# Editing a nanobody against a Chitinophaga BACON domain protein

The target is a BACON domain-containing protein from an unclassified Chitinophaga, possibly just one domain of it. The site spans strand residues, neighbouring loops and a little helix, offering aromatic, polar and charged side chains.

Target sequence: MCNLKRYSRIAASVGLIFSLATACKKDNMPVKPVPAAFTATMKHNGSFAASGGKDTVVITAGTDGWWVTIPTASTSWCAVTQAYGAGNFQLPVTIGANTTGAARQVIITLNPSYNLPKVAITLNQSN

Starting nanobody: EVQLAESGGGLVEPGGSLRLSCAASGRTSGIFVMGWGRQAPGKQRELVATIFNSGRTEYVDSVKGRFTISRDNAKNTVYLQMNSLKPEDTAVYYCNAFYFIRRYVMTESWGQGTQVTVSS

Co-folded model of the target and the binder:
């Protein structure tokens, strides 16, 4: 049986997949995630030398969508490889070199679908 | 940057209705998600309703069936229709938007808020 509501709910979890899921996709039962299903942690420790470097956000989201926000003030030196996705994912983070003369910090936010709690991740960079 | 301006708040009796508006200006072509949050006195801000660029909506359980979020893309305006209002809905209501500032970089803006008071 084709259930467009279930496919639409799946598509709404990951905005990009919505346009693909407007095609009728049969037989899946959507599962609402429980509150503890969404987590995001740094693979290493989210601390960077003044020269910068890379780390990874380990996202656990089951089948549901998520998006990442970075404060405007930090977008020149903190980057991710994609701003949104679905499901479990290892999201690369790149921190540029710090030439400001002072240690600096950015808080990036992992925003899950379905009004689950957001996860704030602090990244620290020495001078 | 995206600027957000809320309107439509006020004083209403329990059981009444209000319609909030949020007009977005600035870098509106990059808007990914808009929504409404609220902050009651002495409490943390909570999300209330969200509308995605696909038209999909999500609500917190306490407002499901009573509140409806909608969007007019031509006006870059999001509405929150609030029906069957209860005293516990009393809060400052804030509009928010998630938007791209470039291809893979997304950020969030909040408006200044509009007061909704539900009291007899």

Numbering is sequential along each chain and follows no antibody scheme. Every structure and outcome here is computed, with no laboratory measurement behind it. Each mutant is built on and compared with the incumbent, the best design so far.

## F52Y

Q: What does F52Y do in CDR2?

A: It brings a large predicted loss. Binder F52 rests against target W67, but the mutant cannot be placed reliably, so no contact explains the result.

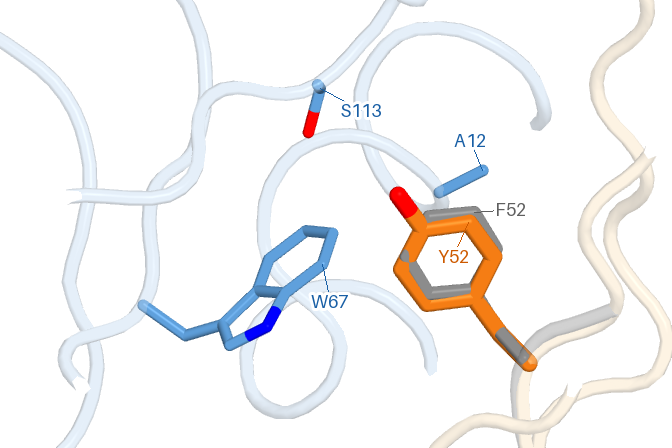
F52Y overlaid on the earlier pose near target W67 and S113, with the old side chain gray, the new orange and target residues blue. In every panel, a dashed line is a polar contact in that particular model; a bond that most other predictions lack is treated as absent in the text.

## F100L/R102G

Q: How does F100L/R102G fare in CDR3?

A: It is predicted to bind worse. Binder F100 lay against target A83 and Y84, while binder R102 hydrogen-bonded to the backbone of target T75. The new pose is uncertain, and the edits' effects cannot be separated.

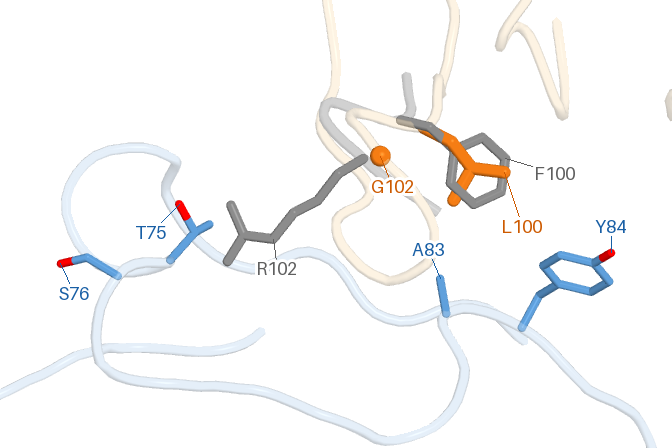
F100L/R102G with target T75, A83 and Y84.

## F98S

Q: What follows from F98S in CDR3?

A: The modelled interface improves greatly, making this the incumbent. The phenylalanine touched target W67, T69 and N111; serine still touches W67 and hydrogen-bonds to it. Binder T50 and E58 gain hydrogen bonds to target N115, although binder D61 loses its salt bridge to target K32. A smaller side chain may let the surfaces settle together differently.

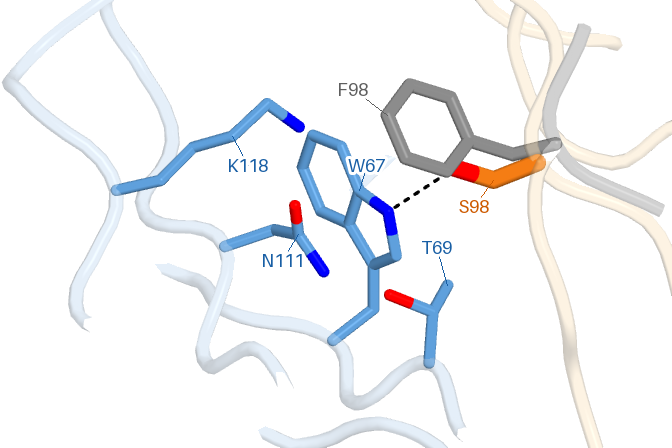
F98S with target W67, T69 and N111.

## S54R/T107K

Q: What about S54R/T107K, in CDR2 and CDR3?

A: The pair is predicted to weaken binding sharply. Binder S54 touched target I17, whereas arginine finds no stable partner. Binder T107 hydrogen-bonded to the backbone of target I70; lysine only grazes target T69 and T72. Either long, charged replacement could be responsible.

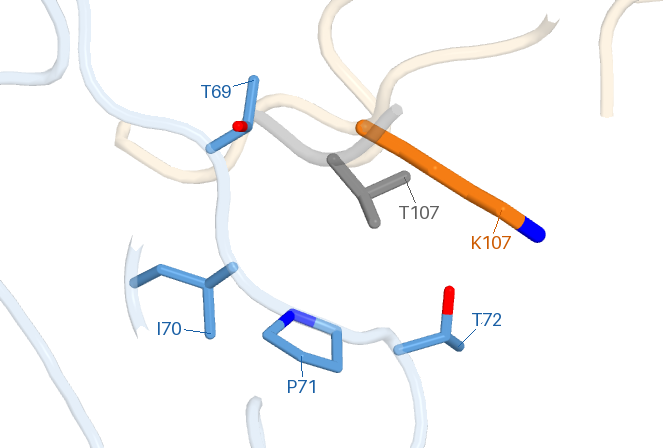
T107K with target T69, I70 and T72.

## F52Y/R103K

Q: How does F52Y/R103K, in CDR2 and CDR3, compare?

A: It gives a predicted gain and becomes the incumbent. Binder Y52 lies against target W67 as phenylalanine did, and neither residue at binder 103 holds a contact, so the contacts leave the gain unexplained. F52Y alone fared badly earlier; S98, K103 or both may account for the difference.

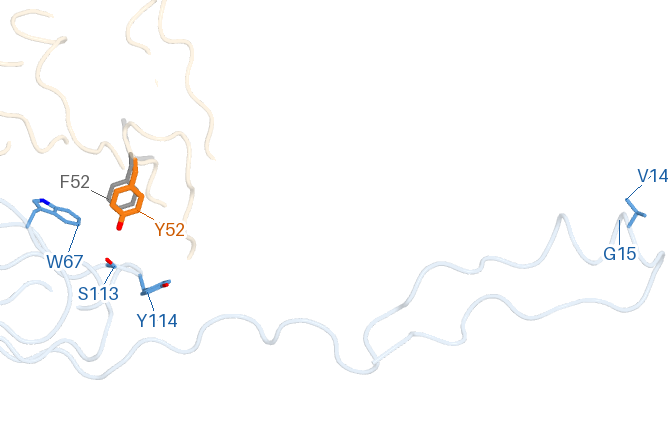
F52Y with target W67, S113 and Y114.

## F100L

Q: What does F100L do by itself?

A: The modelled interface deteriorates. Binder F100 leans on target Y84, but leucine merely brushes target A83. Binder E108 also loses its salt bridge to target K118, and new hydrogen bonds from binder T107 to target T72 do not compensate. A ring probably meets Y84 better.

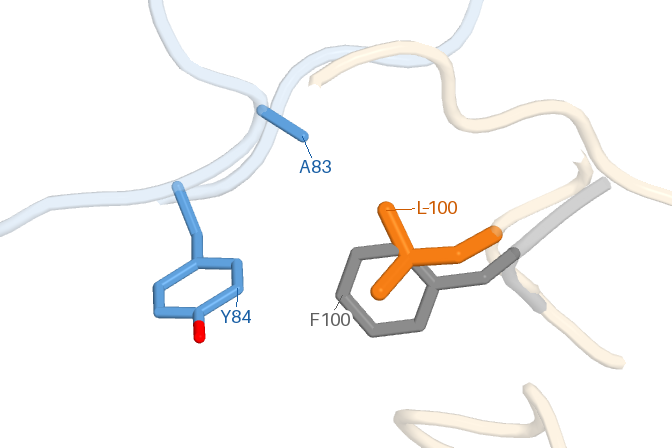
F100L with target A83 and Y84.

## Y52M

Q: How does Y52M fare?

A: It is predicted to destabilize the complex. Methionine gives up the tyrosine's contact with target W67 and only skims target S113. Binder T50 and E58 lose hydrogen bonds to target N115 and Y114, respectively, suggesting that the ring helps position CDR2.

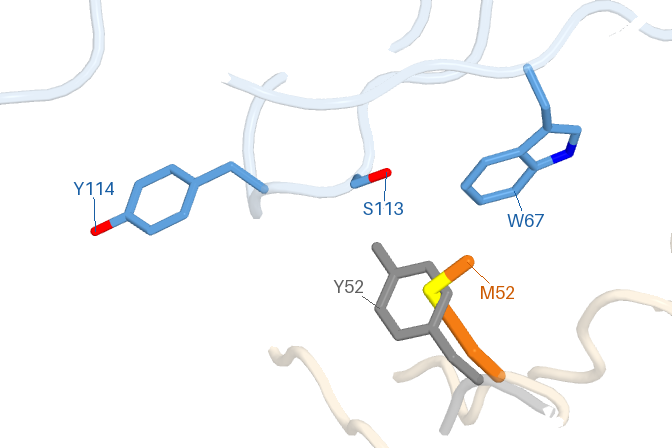
Y52M with target W67, S113 and Y114.

## V33M/Y52V

Q: What comes of V33M/Y52V, in CDR1 and CDR2?

A: A large predicted loss results. Binder 33 touches target W67 as either residue, but valine at binder 52 no longer reaches it. Losing the ring is a plausible cause, as with Y52M, though V33M may contribute.

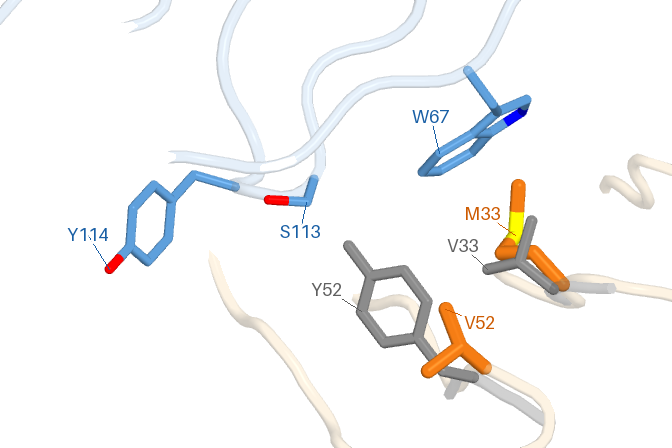
V33M/Y52V with target W67, S113 and Y114.

## E58A/E108P

Q: And E58A/E108P, in CDR2 and CDR3?

A: This mutant is predicted to bind far worse. Binder E58 hydrogen-bonded to the backbone of target Y114, and binder E108 formed a salt bridge with target K118. Neither replacement has a side chain capable of those bonds, but no reliable pose emerges to apportion the loss.

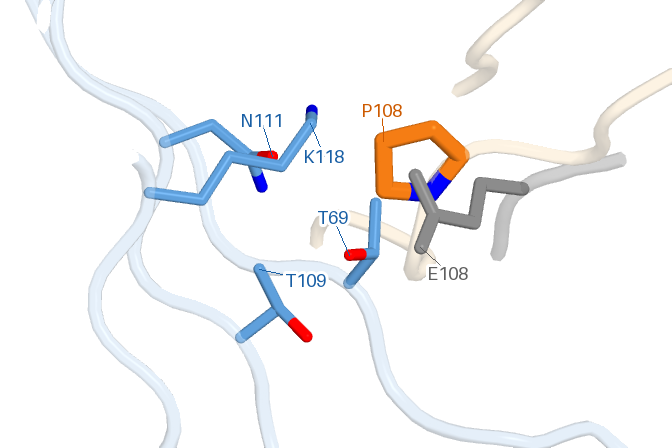
E108P overlaid on the earlier pose near target T69 and K118.

## E108H

Q: What does E108H do?

A: The modelled interface deteriorates severely, leaving the pose uncertain. The glutamate touched target T69 and paired with target K118. Histidine offers no negative charge, so this lone edit suggests that the salt bridge matters.

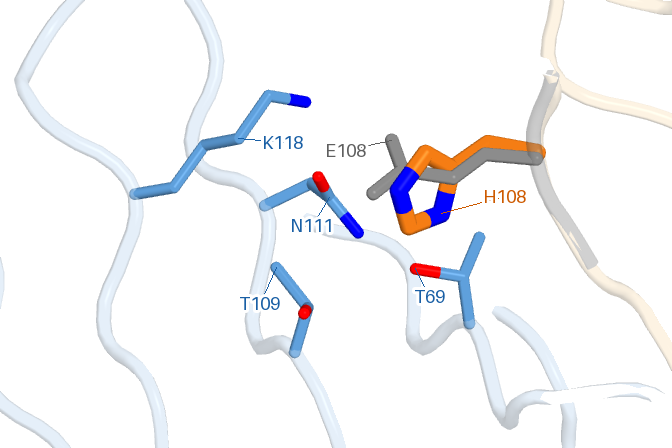
E108H overlaid on the earlier pose near target T69 and K118.

## F32E

Q: How does F32E fare in CDR1?

A: It is predicted to weaken binding. Binder F32 nestles against target W67 and Y84; glutamate instead hydrogen-bonds to target S13. Binder M106 also leaves target Y84. A carboxylate seems a poor substitute beside these aromatic rings.

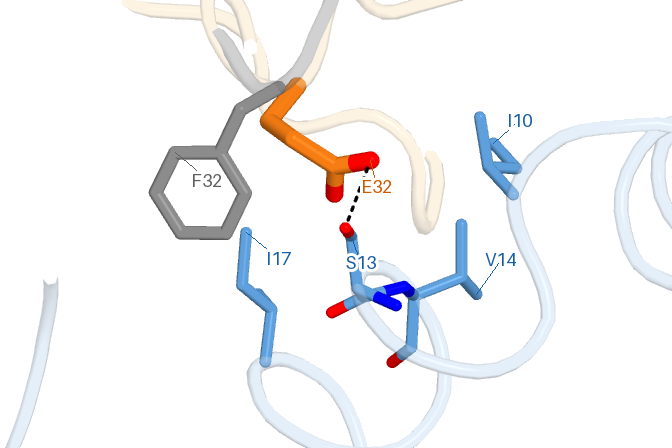
F32E, with the old binder overlaid on the new pose, near target S13, V14 and I17.

## V105L/E108L

Q: What follows from V105L/E108L in CDR3?

A: The pair is predicted to destabilize the complex greatly, and its placement is unreliable. Binder V105 touched target T75, and leucine at binder 108 cannot form the salt bridge to target K118. That fits the other E108 replacements, although V105L is never tested alone.

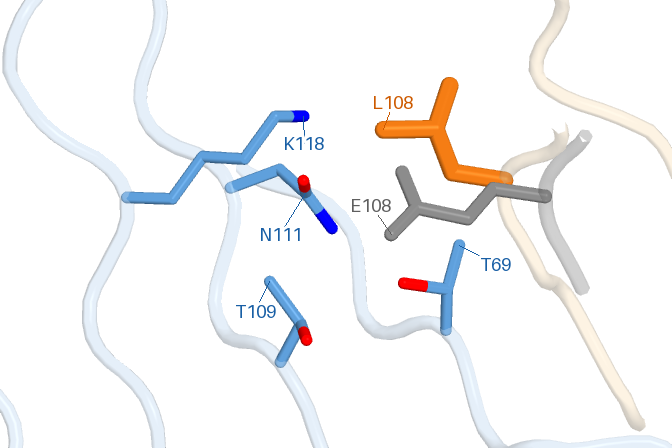
E108L overlaid on the earlier pose near target T69 and K118.

## F32S/R56Y

Q: How does F32S/R56Y, in CDR1 and CDR2, compare?

A: It is predicted to bind much worse. Serine at binder 32 loses contact with target W67 and Y84. Binder R56 hydrogen-bonded to target Y114, which the new tyrosine hardly reaches. Both changes may cost something.

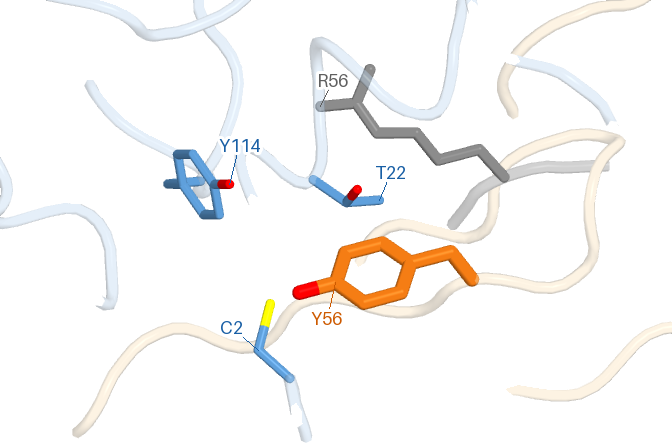
R56Y with target C2, T22 and Y114.

## S98M

Q: What does S98M do?

A: It produces a large predicted loss. Methionine touches target W67, T69 and N111, as the original phenylalanine did, but lacks serine's hydrogen bond to W67. Binder T107 and E108 stop resting against target T72 and T69, respectively. Bulk here may hold neighbouring residues away.

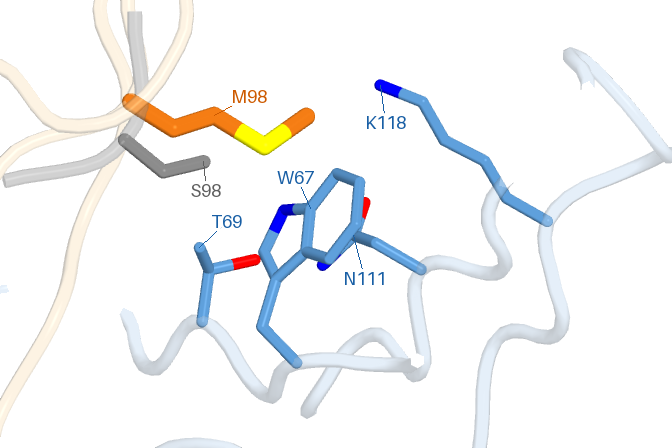
S98M with target W67, T69 and N111.

## T50A/R56N

Q: What about T50A/R56N in CDR2?

A: The modelled interface deteriorates sharply. Binder T50 and R56 hydrogen-bonded to target N115 and Y114, respectively; neither replacement keeps a contact, and the pose moves. Alanine lacks the hydroxyl and asparagine may be too short, but their separate costs are unknown.

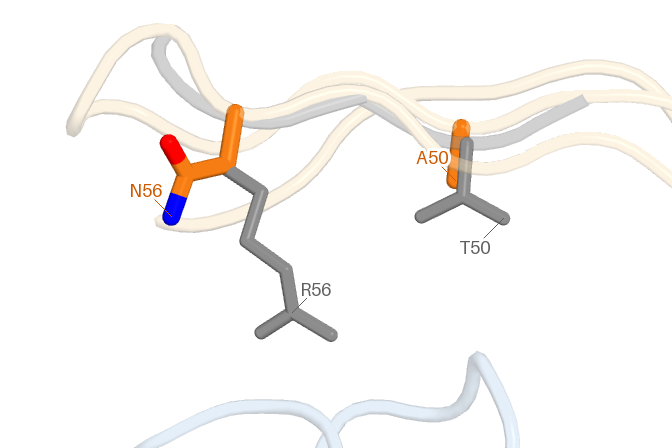
T50A/R56N, with the old binder overlaid on the new pose and no target residue near enough to draw.

## M34V/S54T

Q: How does M34V/S54T, in CDR1 and CDR2, fare?

A: It is predicted to strengthen binding and becomes the incumbent. Neither position holds a lasting target contact before or after, so the contacts offer no explanation, and neither edit can claim the gain alone.

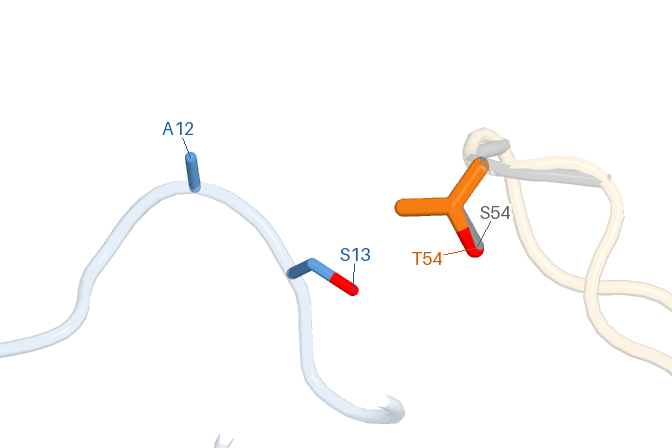
S54T, with the old binder overlaid on the new pose, near target A12 and S13.

## S98F/F100Q

Q: What comes of S98F/F100Q in CDR3?

A: The predicted loss is large. Binder F98 again touches target W67, T69 and N111, without serine's hydrogen bond. Binder Q100 leaves target Y84 and just grazes target A83. Binder T50 and R56 also lose their hydrogen bonds. Both edits echo earlier single-edit results, so both probably contribute.

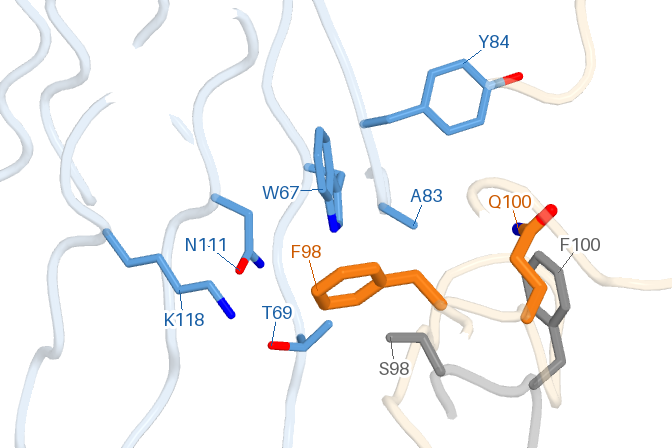
S98F/F100Q with target W67, T69, A83 and Y84.

## The final design

The overall best carries M34V/F52Y/S54T/F98S/R103K. It is predicted to bind far better than the start, with a confidently modelled interface.

Final nanobody: EVQLAESGGGLVEPGGSLRLSCAASGRTSGIFVVGWGRQAPGKQRELVATIYNTGRTEYVDSVKGRFTISRDNAKNTVYLQMNSLKPEDTAVYYCNASYFIRKYVMTESWGQGTQVTVSS

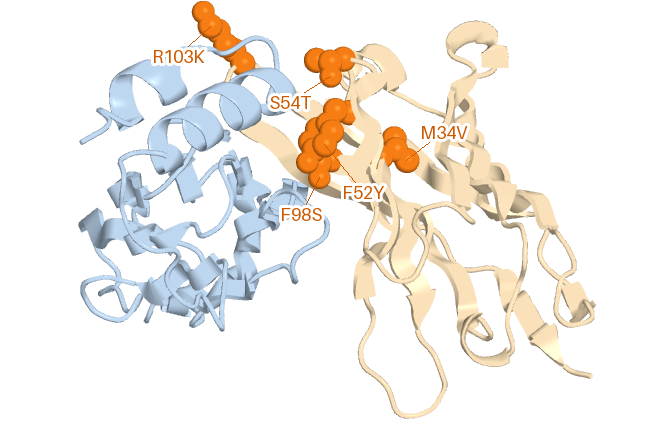
The final complex, with the target pale blue, the binder pale orange and side chains that differ from the start as orange spheres.

## What this target wants

The predictions favor a binder that surrounds target W67 and Y84 with aromatic and nonpolar side chains. Rings at binder 32, 52 and 100 each outperform a non-aromatic replacement tested alone, and binder V33 and M106 complete the patch. At binder 98, small, hydrogen-bonding serine is preferred to phenylalanine or methionine, even though they touch more of the target.

Around this patch, the predictions favor glutamate at binder 108, facing target K118. They also support keeping polar T50, R56 and E58 against target Y114 and N115, and T107 against the backbone of target I70, though this evidence comes from paired edits.

The changes to avoid, by these predictions, are adding bulk at binder 98, removing the rings and giving up the negative charge at binder 108.